A nanobody against a bacterial DUF3052 domain protein

A helical proline, flanked by leucines, was the landmark of the binding site on the target, a bacterial DUF3052 domain containing protein. The site also took in an alanine-rich helical stretch, an aspartate and an arginine. The binder was a nanobody (VHH) of 115 residues. All structures here were predicted, and every binding outcome was computed from them rather than measured.

Target sequence: MSGPPTAGYSGKPLWQKLGLAPGLRVHLRGFPPAGYPALTGLAAADLNLVGPRAAFDLAHVFATRAAALAQALAALDPRLPPAGTLWVSWPKRSAGTDTDITEDTIRTLALPLGLVDVKVCAVDALWSGLKLVRRKALRPR

Starting nanobody: QLQLVESGGGLVQAGGSMRLSCAASRNISDYLVGWHRQAPGKQRELVAKIFKKYTIYADSVKGRFTISRDNTKNTVYLQMNSLKVEDTAVYYCAALDLDRPKLYWGQGTQVTVSS

Predicted starting complex, target first:
């Protein structure tokens, strides 16, 4: 039996690249929850996809419009734990999707939120991913 | 286009207080607004931000600085207490339009804390 599907060049399954683990509270936005196990290679029984208002350790936001992304990040930012992560996924150029999001778009949004990008990966053939974390010196009040 | 004008900077002794103001040319109540600073030879850093009821502060200023807004005046404030020499920097106001994502900056105001 082959291992979980791999994404990108590292040979690691996507769930490892994203930092997913069993029991981690995951806030998923903009992607069908039923498809997330197949996307990430982590079994549904091992995923803890939490409701929209619940506390989370990791958020994964899929967006094609910069305004929708900005609203999602602004809403999630106050709820991000100090050690939490925010993954942003947007269409690759090769996907042909009409999008106004680039990697630079995401960095521009991250700056006023006090977030920093620390990792890029391919999520699949259509989606790129950028990992954002809170700057070590910032905490919510 | 949105214009932001900072004021209130200047020279202050360590331990003193100062309030910065960021006046906006139009309503920014739905914008995410932050104060950033850049000390000589350092990268610009976020000091404090406010969005709706939520505020976040850098660890280096927590308990000493307070960000607030007066939406009737289209103005965001940074109250700086217990100032230290390491707070010396140019302070910039930044506002993010979330509906048409664009980051607007003011011109900056110098804060100098003498020992």

Residues are numbered sequentially along each chain, not by an antibody scheme. In the starting model, the binder's CDR3 lay against the target's A66 to A74 stretch and its L109 and P112. CDR1 touched target P112 and L113, while CDR2 faced A74, D77, P78, L113 and R134. Each candidate was a single mutation of the best design so far.

The first candidate, L103E, replaced a CDR3 leucine that rested on the target's P112. After this mutation, the predicted affinity was far lower. The variant could not be placed on the target with confidence. A likely reason is that glutamate pays heavily to shed its water, and a nonpolar proline ring offers nothing in return.

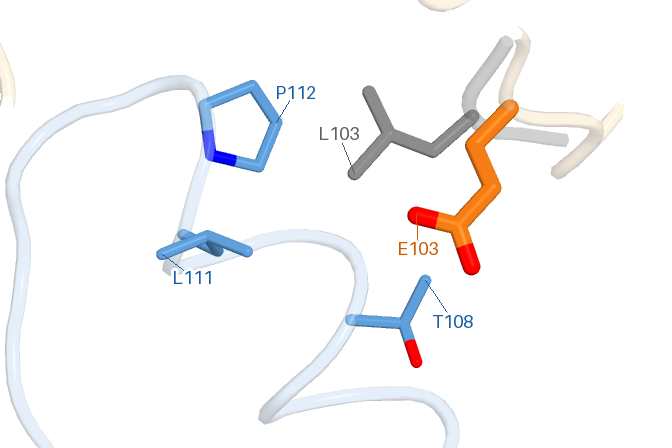
L103E laid onto the earlier design's pose near target T108, L111 and P112, with the old side chain gray, the new one orange and target residues blue. The close-ups each come from a single predicted structure, whose polar contacts are dashed; some don't hold up in repeat predictions, and the text doesn't count them.

In CDR1, L32Y changed a leucine that touched target P112 and L113. Applied to the starting design, it was predicted to disfavor binding. No reliable binding mode emerged, so the new contacts were unknown, but a long, flat ring may fit this patch less well than a compact branched chain.

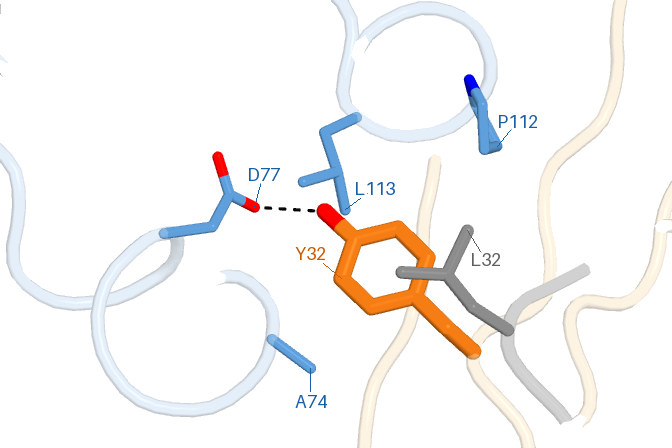
L32Y with target A74, D77, P112 and L113.

L98W put tryptophan in place of the CDR3 leucine lying against target A70 and A74. In this variant, the binder's modelled hold on the target was much weaker. The arrangement of the complex became uncertain. Alanines let a partner come close to the helix backbone, which probably left too little room for an indole.

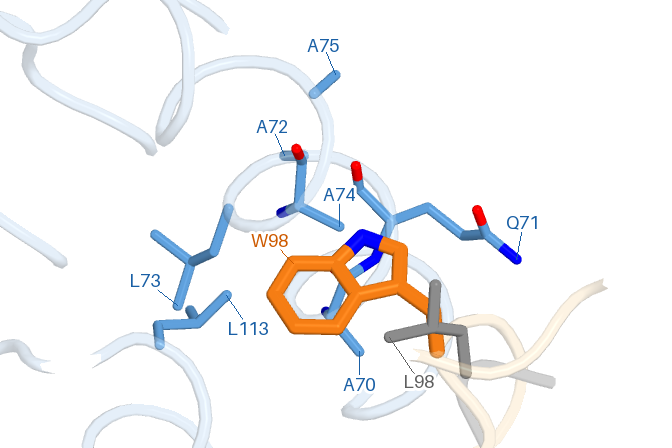
L98W laid onto the earlier design's pose, with target A70 to A75 and L113.

L98Q exchanged the same leucine, on target A70 and A74, for a polar residue of similar size. For the modelled complex, this was a strongly affinity-reducing change. Again there was no dependable placement. Bulk could hardly explain this result, so the two substitutions together suggested a need for both moderate size and a nonpolar surface.

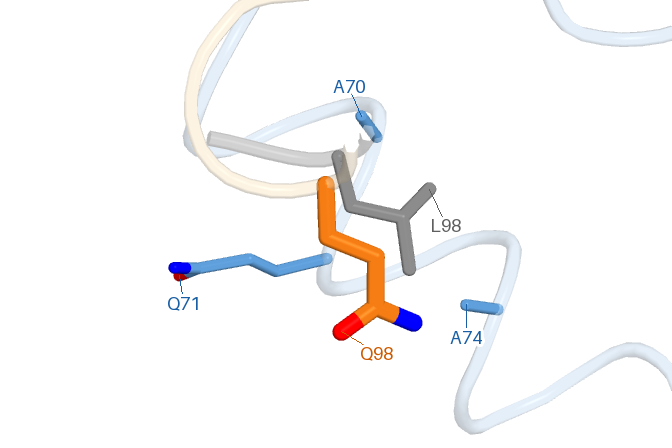
L98Q with target A70, Q71 and A74.

Further along CDR3, P101V replaced a proline that contacted target A66, A67 and A70. Compared with the starting design, the binder carrying it showed a large gain in predicted affinity and became the best design so far. The valine kept A66 and traded the other alanines for target L109, while binder L98 gained a contact with target Q71. Valine seemed to bridge the helices, and releasing proline's backbone constraint may have helped the loop settle.

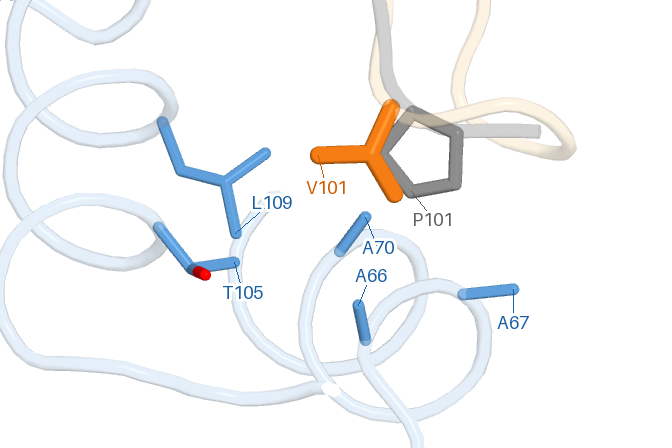
P101V with target A66, A67, A70, T105 and L109.

D30T altered a CDR1 aspartate that made no consistent contact with the target. The variant was predicted to bind about equally well and was not kept. The threonine did not engage the target either, which presumably explained why removing the charge mattered so little.

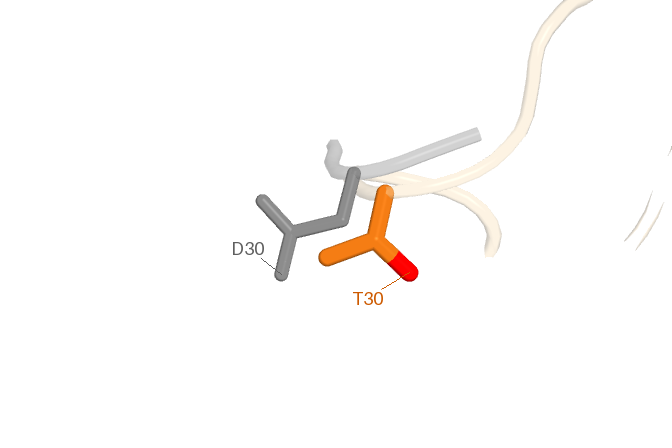
D30T, with no target residue near enough to be drawn.

K49F removed a CDR2 lysine that formed a salt bridge with target D77, hydrogen-bonded to the backbone of target L113 and leaned on that leucine. It also lay near the like charge of target R134. After the mutation, the computed affinity was far lower, and the binder had no well-defined position. Phenylalanine can form neither the salt bridge nor the hydrogen bond, and their loss apparently outweighed any relief from repulsion.

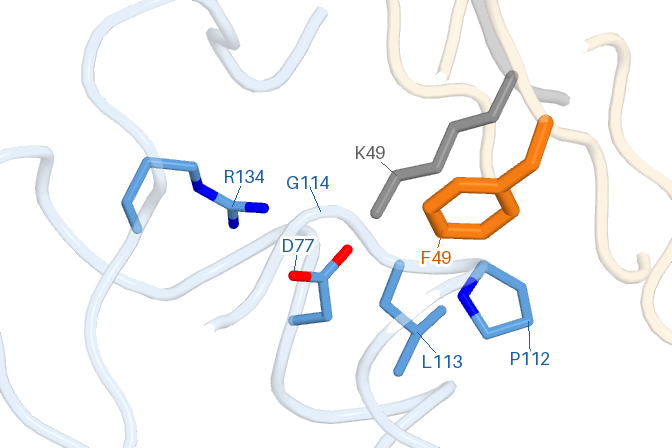
K49F with target D77, P112, L113, G114 and R134.

Y57W enlarged a CDR2 tyrosine that only grazed target L138. Applied to the best design so far, it was binding-neutral in the prediction, and the tyrosine stayed. Tryptophan made the same glancing contact, suggesting that this position was too peripheral for a larger ring to add useful packing.

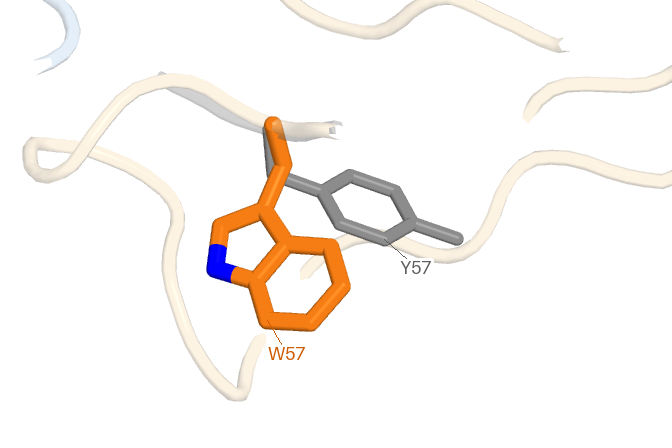
Y57W, shown without target residues because none lay close enough.

K53D reversed the charge of a CDR2 lysine that had no lasting contact with the target. In this variant, the predicted hold was stronger, and the mutation was carried forward with P101V. The aspartate had no steady partner either, so contacts did not explain the gain. A longer-range electrostatic effect was possible, since the target has more basic than acidic residues.

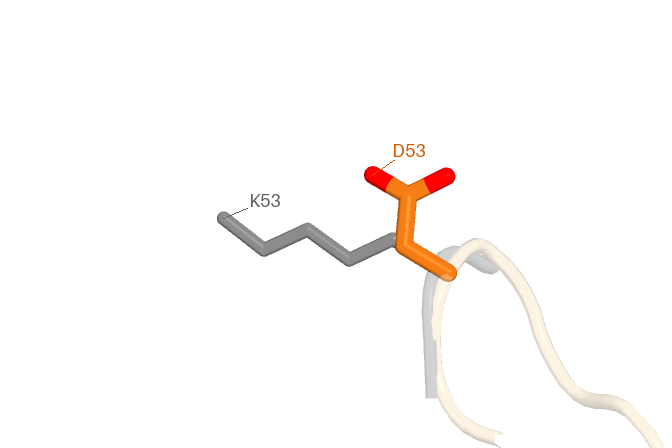
K53D, with no target residue within drawing distance.

V101I added one carbon to the CDR3 valine that sat against target A66 and L109. For the modelled complex, this was a sharply affinity-reducing change. Isoleucine retained those contacts and also reached target T108, so the loss was not obvious from the contacts alone. The extra bulk may have pushed the loop out of its best fit. Touching more of the target did not guarantee a better design.

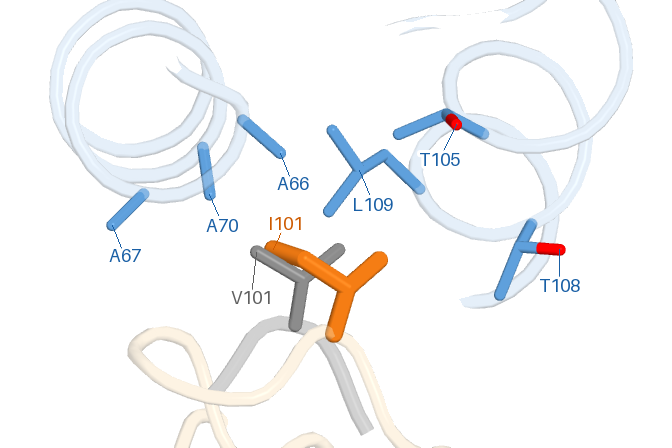
V101I with target A66, A67, A70, T105, T108 and L109.

F51V shortened the CDR2 phenylalanine whose ring covered target A74. In comparison to the best design so far, this binder showed a large loss of predicted affinity. Valine made no stable contact with the target. Although hydrophobic, it was probably too short to span the distance to the helix.

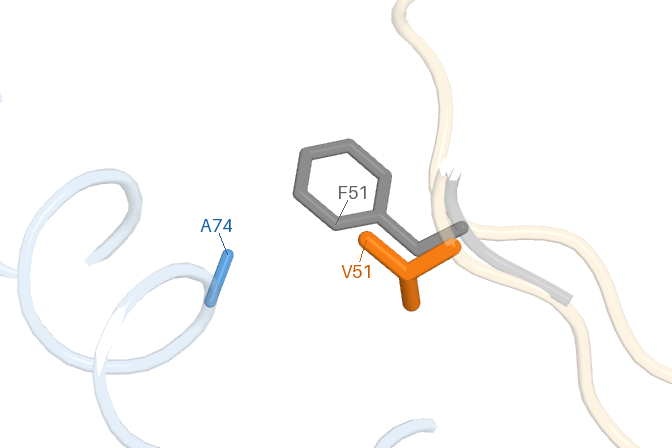
F51V with target A74.

L103E was then tried on the design carrying P101V and K53D, where binder L103 still rested on target P112. The variant was expected to bind far worse. It yielded no trustworthy complex, suggesting that the gains elsewhere could not offset a charge placed against the proline.

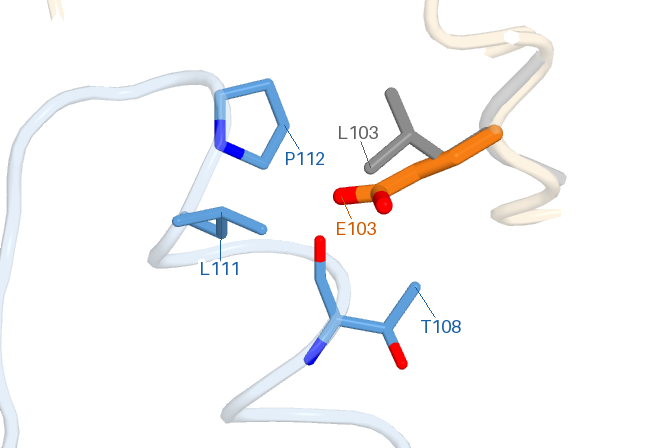
L103E overlaid on the earlier design's pose, with target T108, L111 and P112.

F51G removed altogether the binder side chain that covered target A74. After this mutation, the predicted affinity was much lower. Glycine had no consistent target contact, although binder Y54 now lay against target D77 and hydrogen-bonded to it. Those additions evidently did not compensate. As with valine, the likely cost was the missing ring, and glycine may also have loosened the loop.

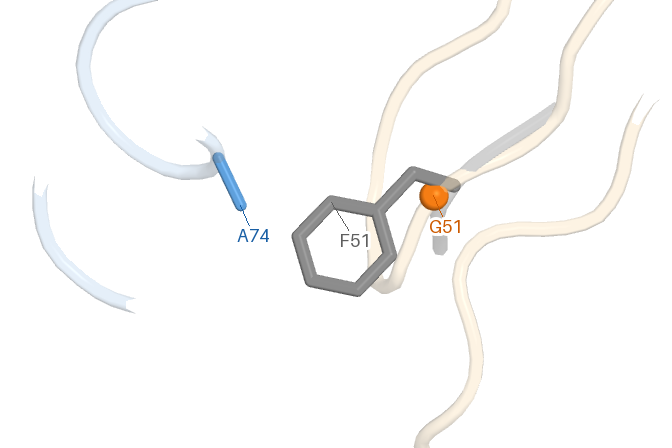
F51G with target A74.

L32F placed phenylalanine at the CDR1 position where leucine touched target P112 and L113. Applied to the best design so far, it was computed to disfavor binding strongly. The ring kept L113 and reached target A74 and D77, but lost P112. Because tyrosine had also fared poorly here, the trouble seemed to lie in aromatic size and shape rather than in a hydroxyl group.

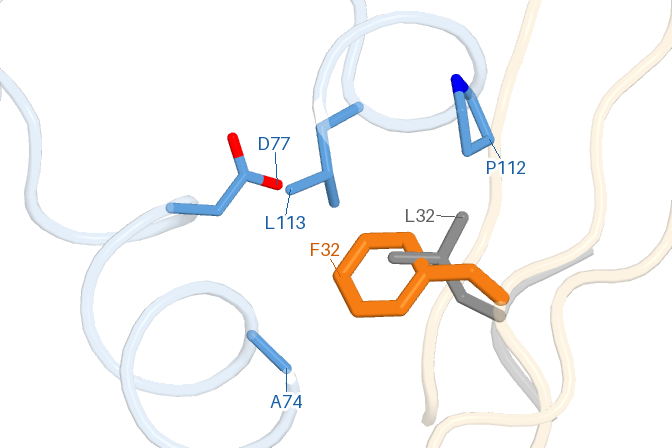
L32F with target A74, D77, P112 and L113.

I56Q changed a CDR2 isoleucine that lay alongside target R134. In this variant, the binder's modelled hold was stronger, and it became the best design so far. Glutamine preserved the packing against R134 and added a hydrogen bond to it. This probably accounted for the gain, as an amide oxygen can accept a hydrogen bond from arginine and a hydrocarbon side chain cannot.

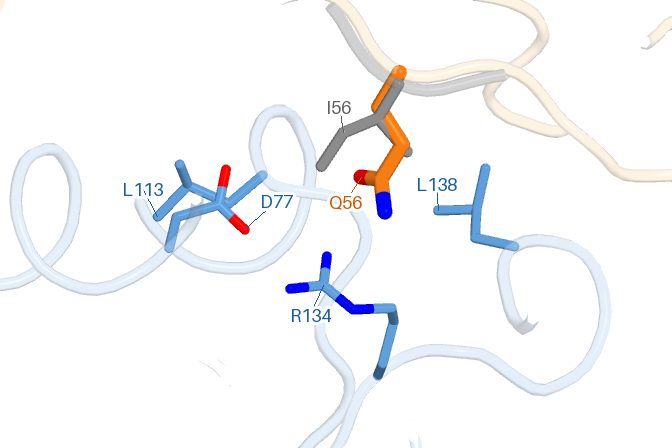
I56Q with target D77, L113, R134 and L138.

With I56Q in place, L103E again replaced the binder leucine on target P112. For this complex too, it was predicted to be a strongly affinity-reducing change, and no convincing placement was found. The same result in three backgrounds pointed to a local need for a nonpolar side chain over the proline.

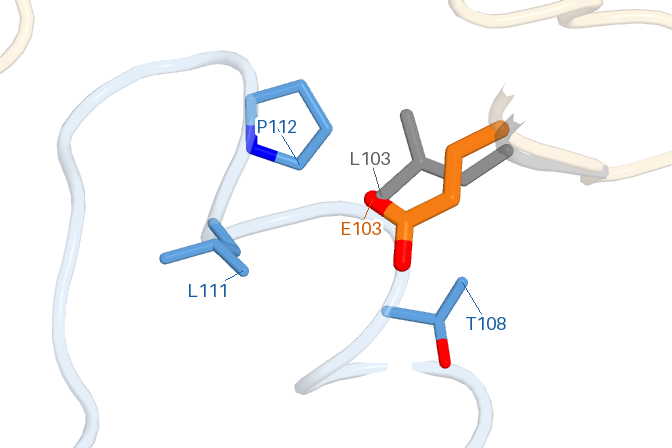
L103E with target T108, L111 and P112.

Y54F took the hydroxyl off the CDR2 tyrosine that rested against target P78. Compared with the best design so far, this binder showed essentially no change in predicted affinity, and the tyrosine was retained. Phenylalanine still contacted P78, so the ring appeared to supply whatever this position contributed.

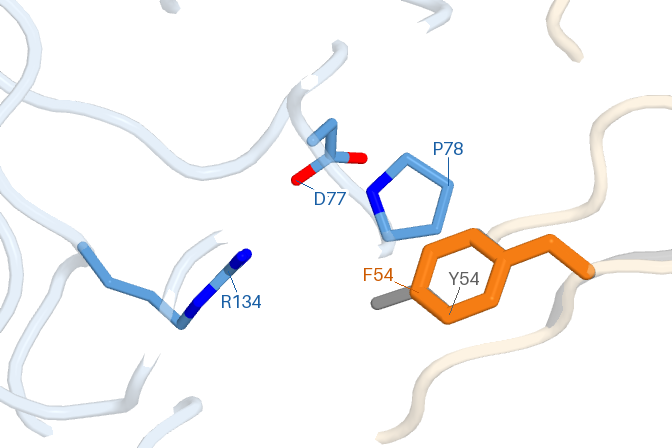
Y54F with target D77, P78 and R134.

The best design overall carried K53D, I56Q and P101V. It was predicted to bind far better than the start, and its interface was modelled with confidence. In its framework, D59 kept a backbone hydrogen bond with target A137 and W105 touched target L111, while the starting contact between binder L46 and target L138 was no longer seen.

Final nanobody: QLQLVESGGGLVQAGGSMRLSCAASRNISDYLVGWHRQAPGKQRELVAKIFKDYTQYADSVKGRFTISRDNTKNTVYLQMNSLKVEDTAVYYCAALDLDRVKLYWGQGTQVTVSS

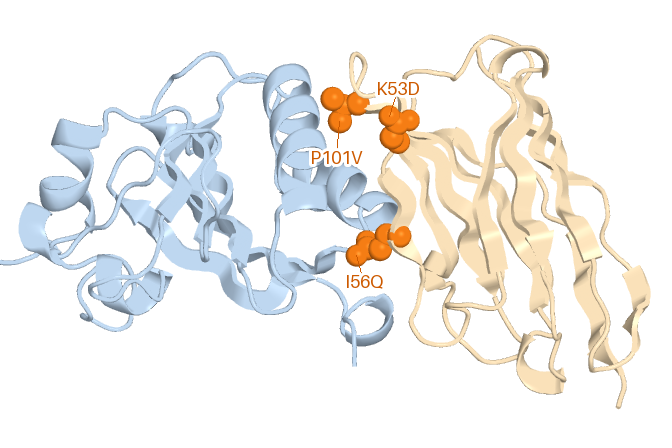
The whole final complex, with the target pale blue, the binder pale orange and the side chains that differ from the start as orange spheres.

Against this target, the predictions favored closely sized aliphatic side chains over the helices: binder L32 on target P112 and L113, binder L103 on P112, binder L98 on A70, Q71 and A74, and binder V101 between A66 and L109. In the binder's CDR2, they favored a phenylalanine at 51 to reach target A74, and accepted either tyrosine or phenylalanine at 54 against target P78. The charged part of the site was best served by polar partners, with binder K49 meeting target D77 and the L113 backbone, and binder Q56 meeting target R134. Aspartate was preferred to lysine at binder position 53 without any steady contact. Binder L96, on target L109 and P112, and binder D99, hydrogen-bonded to target Q71, also belonged to the interface but were never varied.

The binder changes to avoid, by these predictions, were glutamate at 103, glutamine or tryptophan at 98, an aromatic ring at 32, isoleucine at 101, a small residue at 51, and trading the lysine at 49 for phenylalanine. The mutations tried at the peripheral positions 30 and 57 made little difference.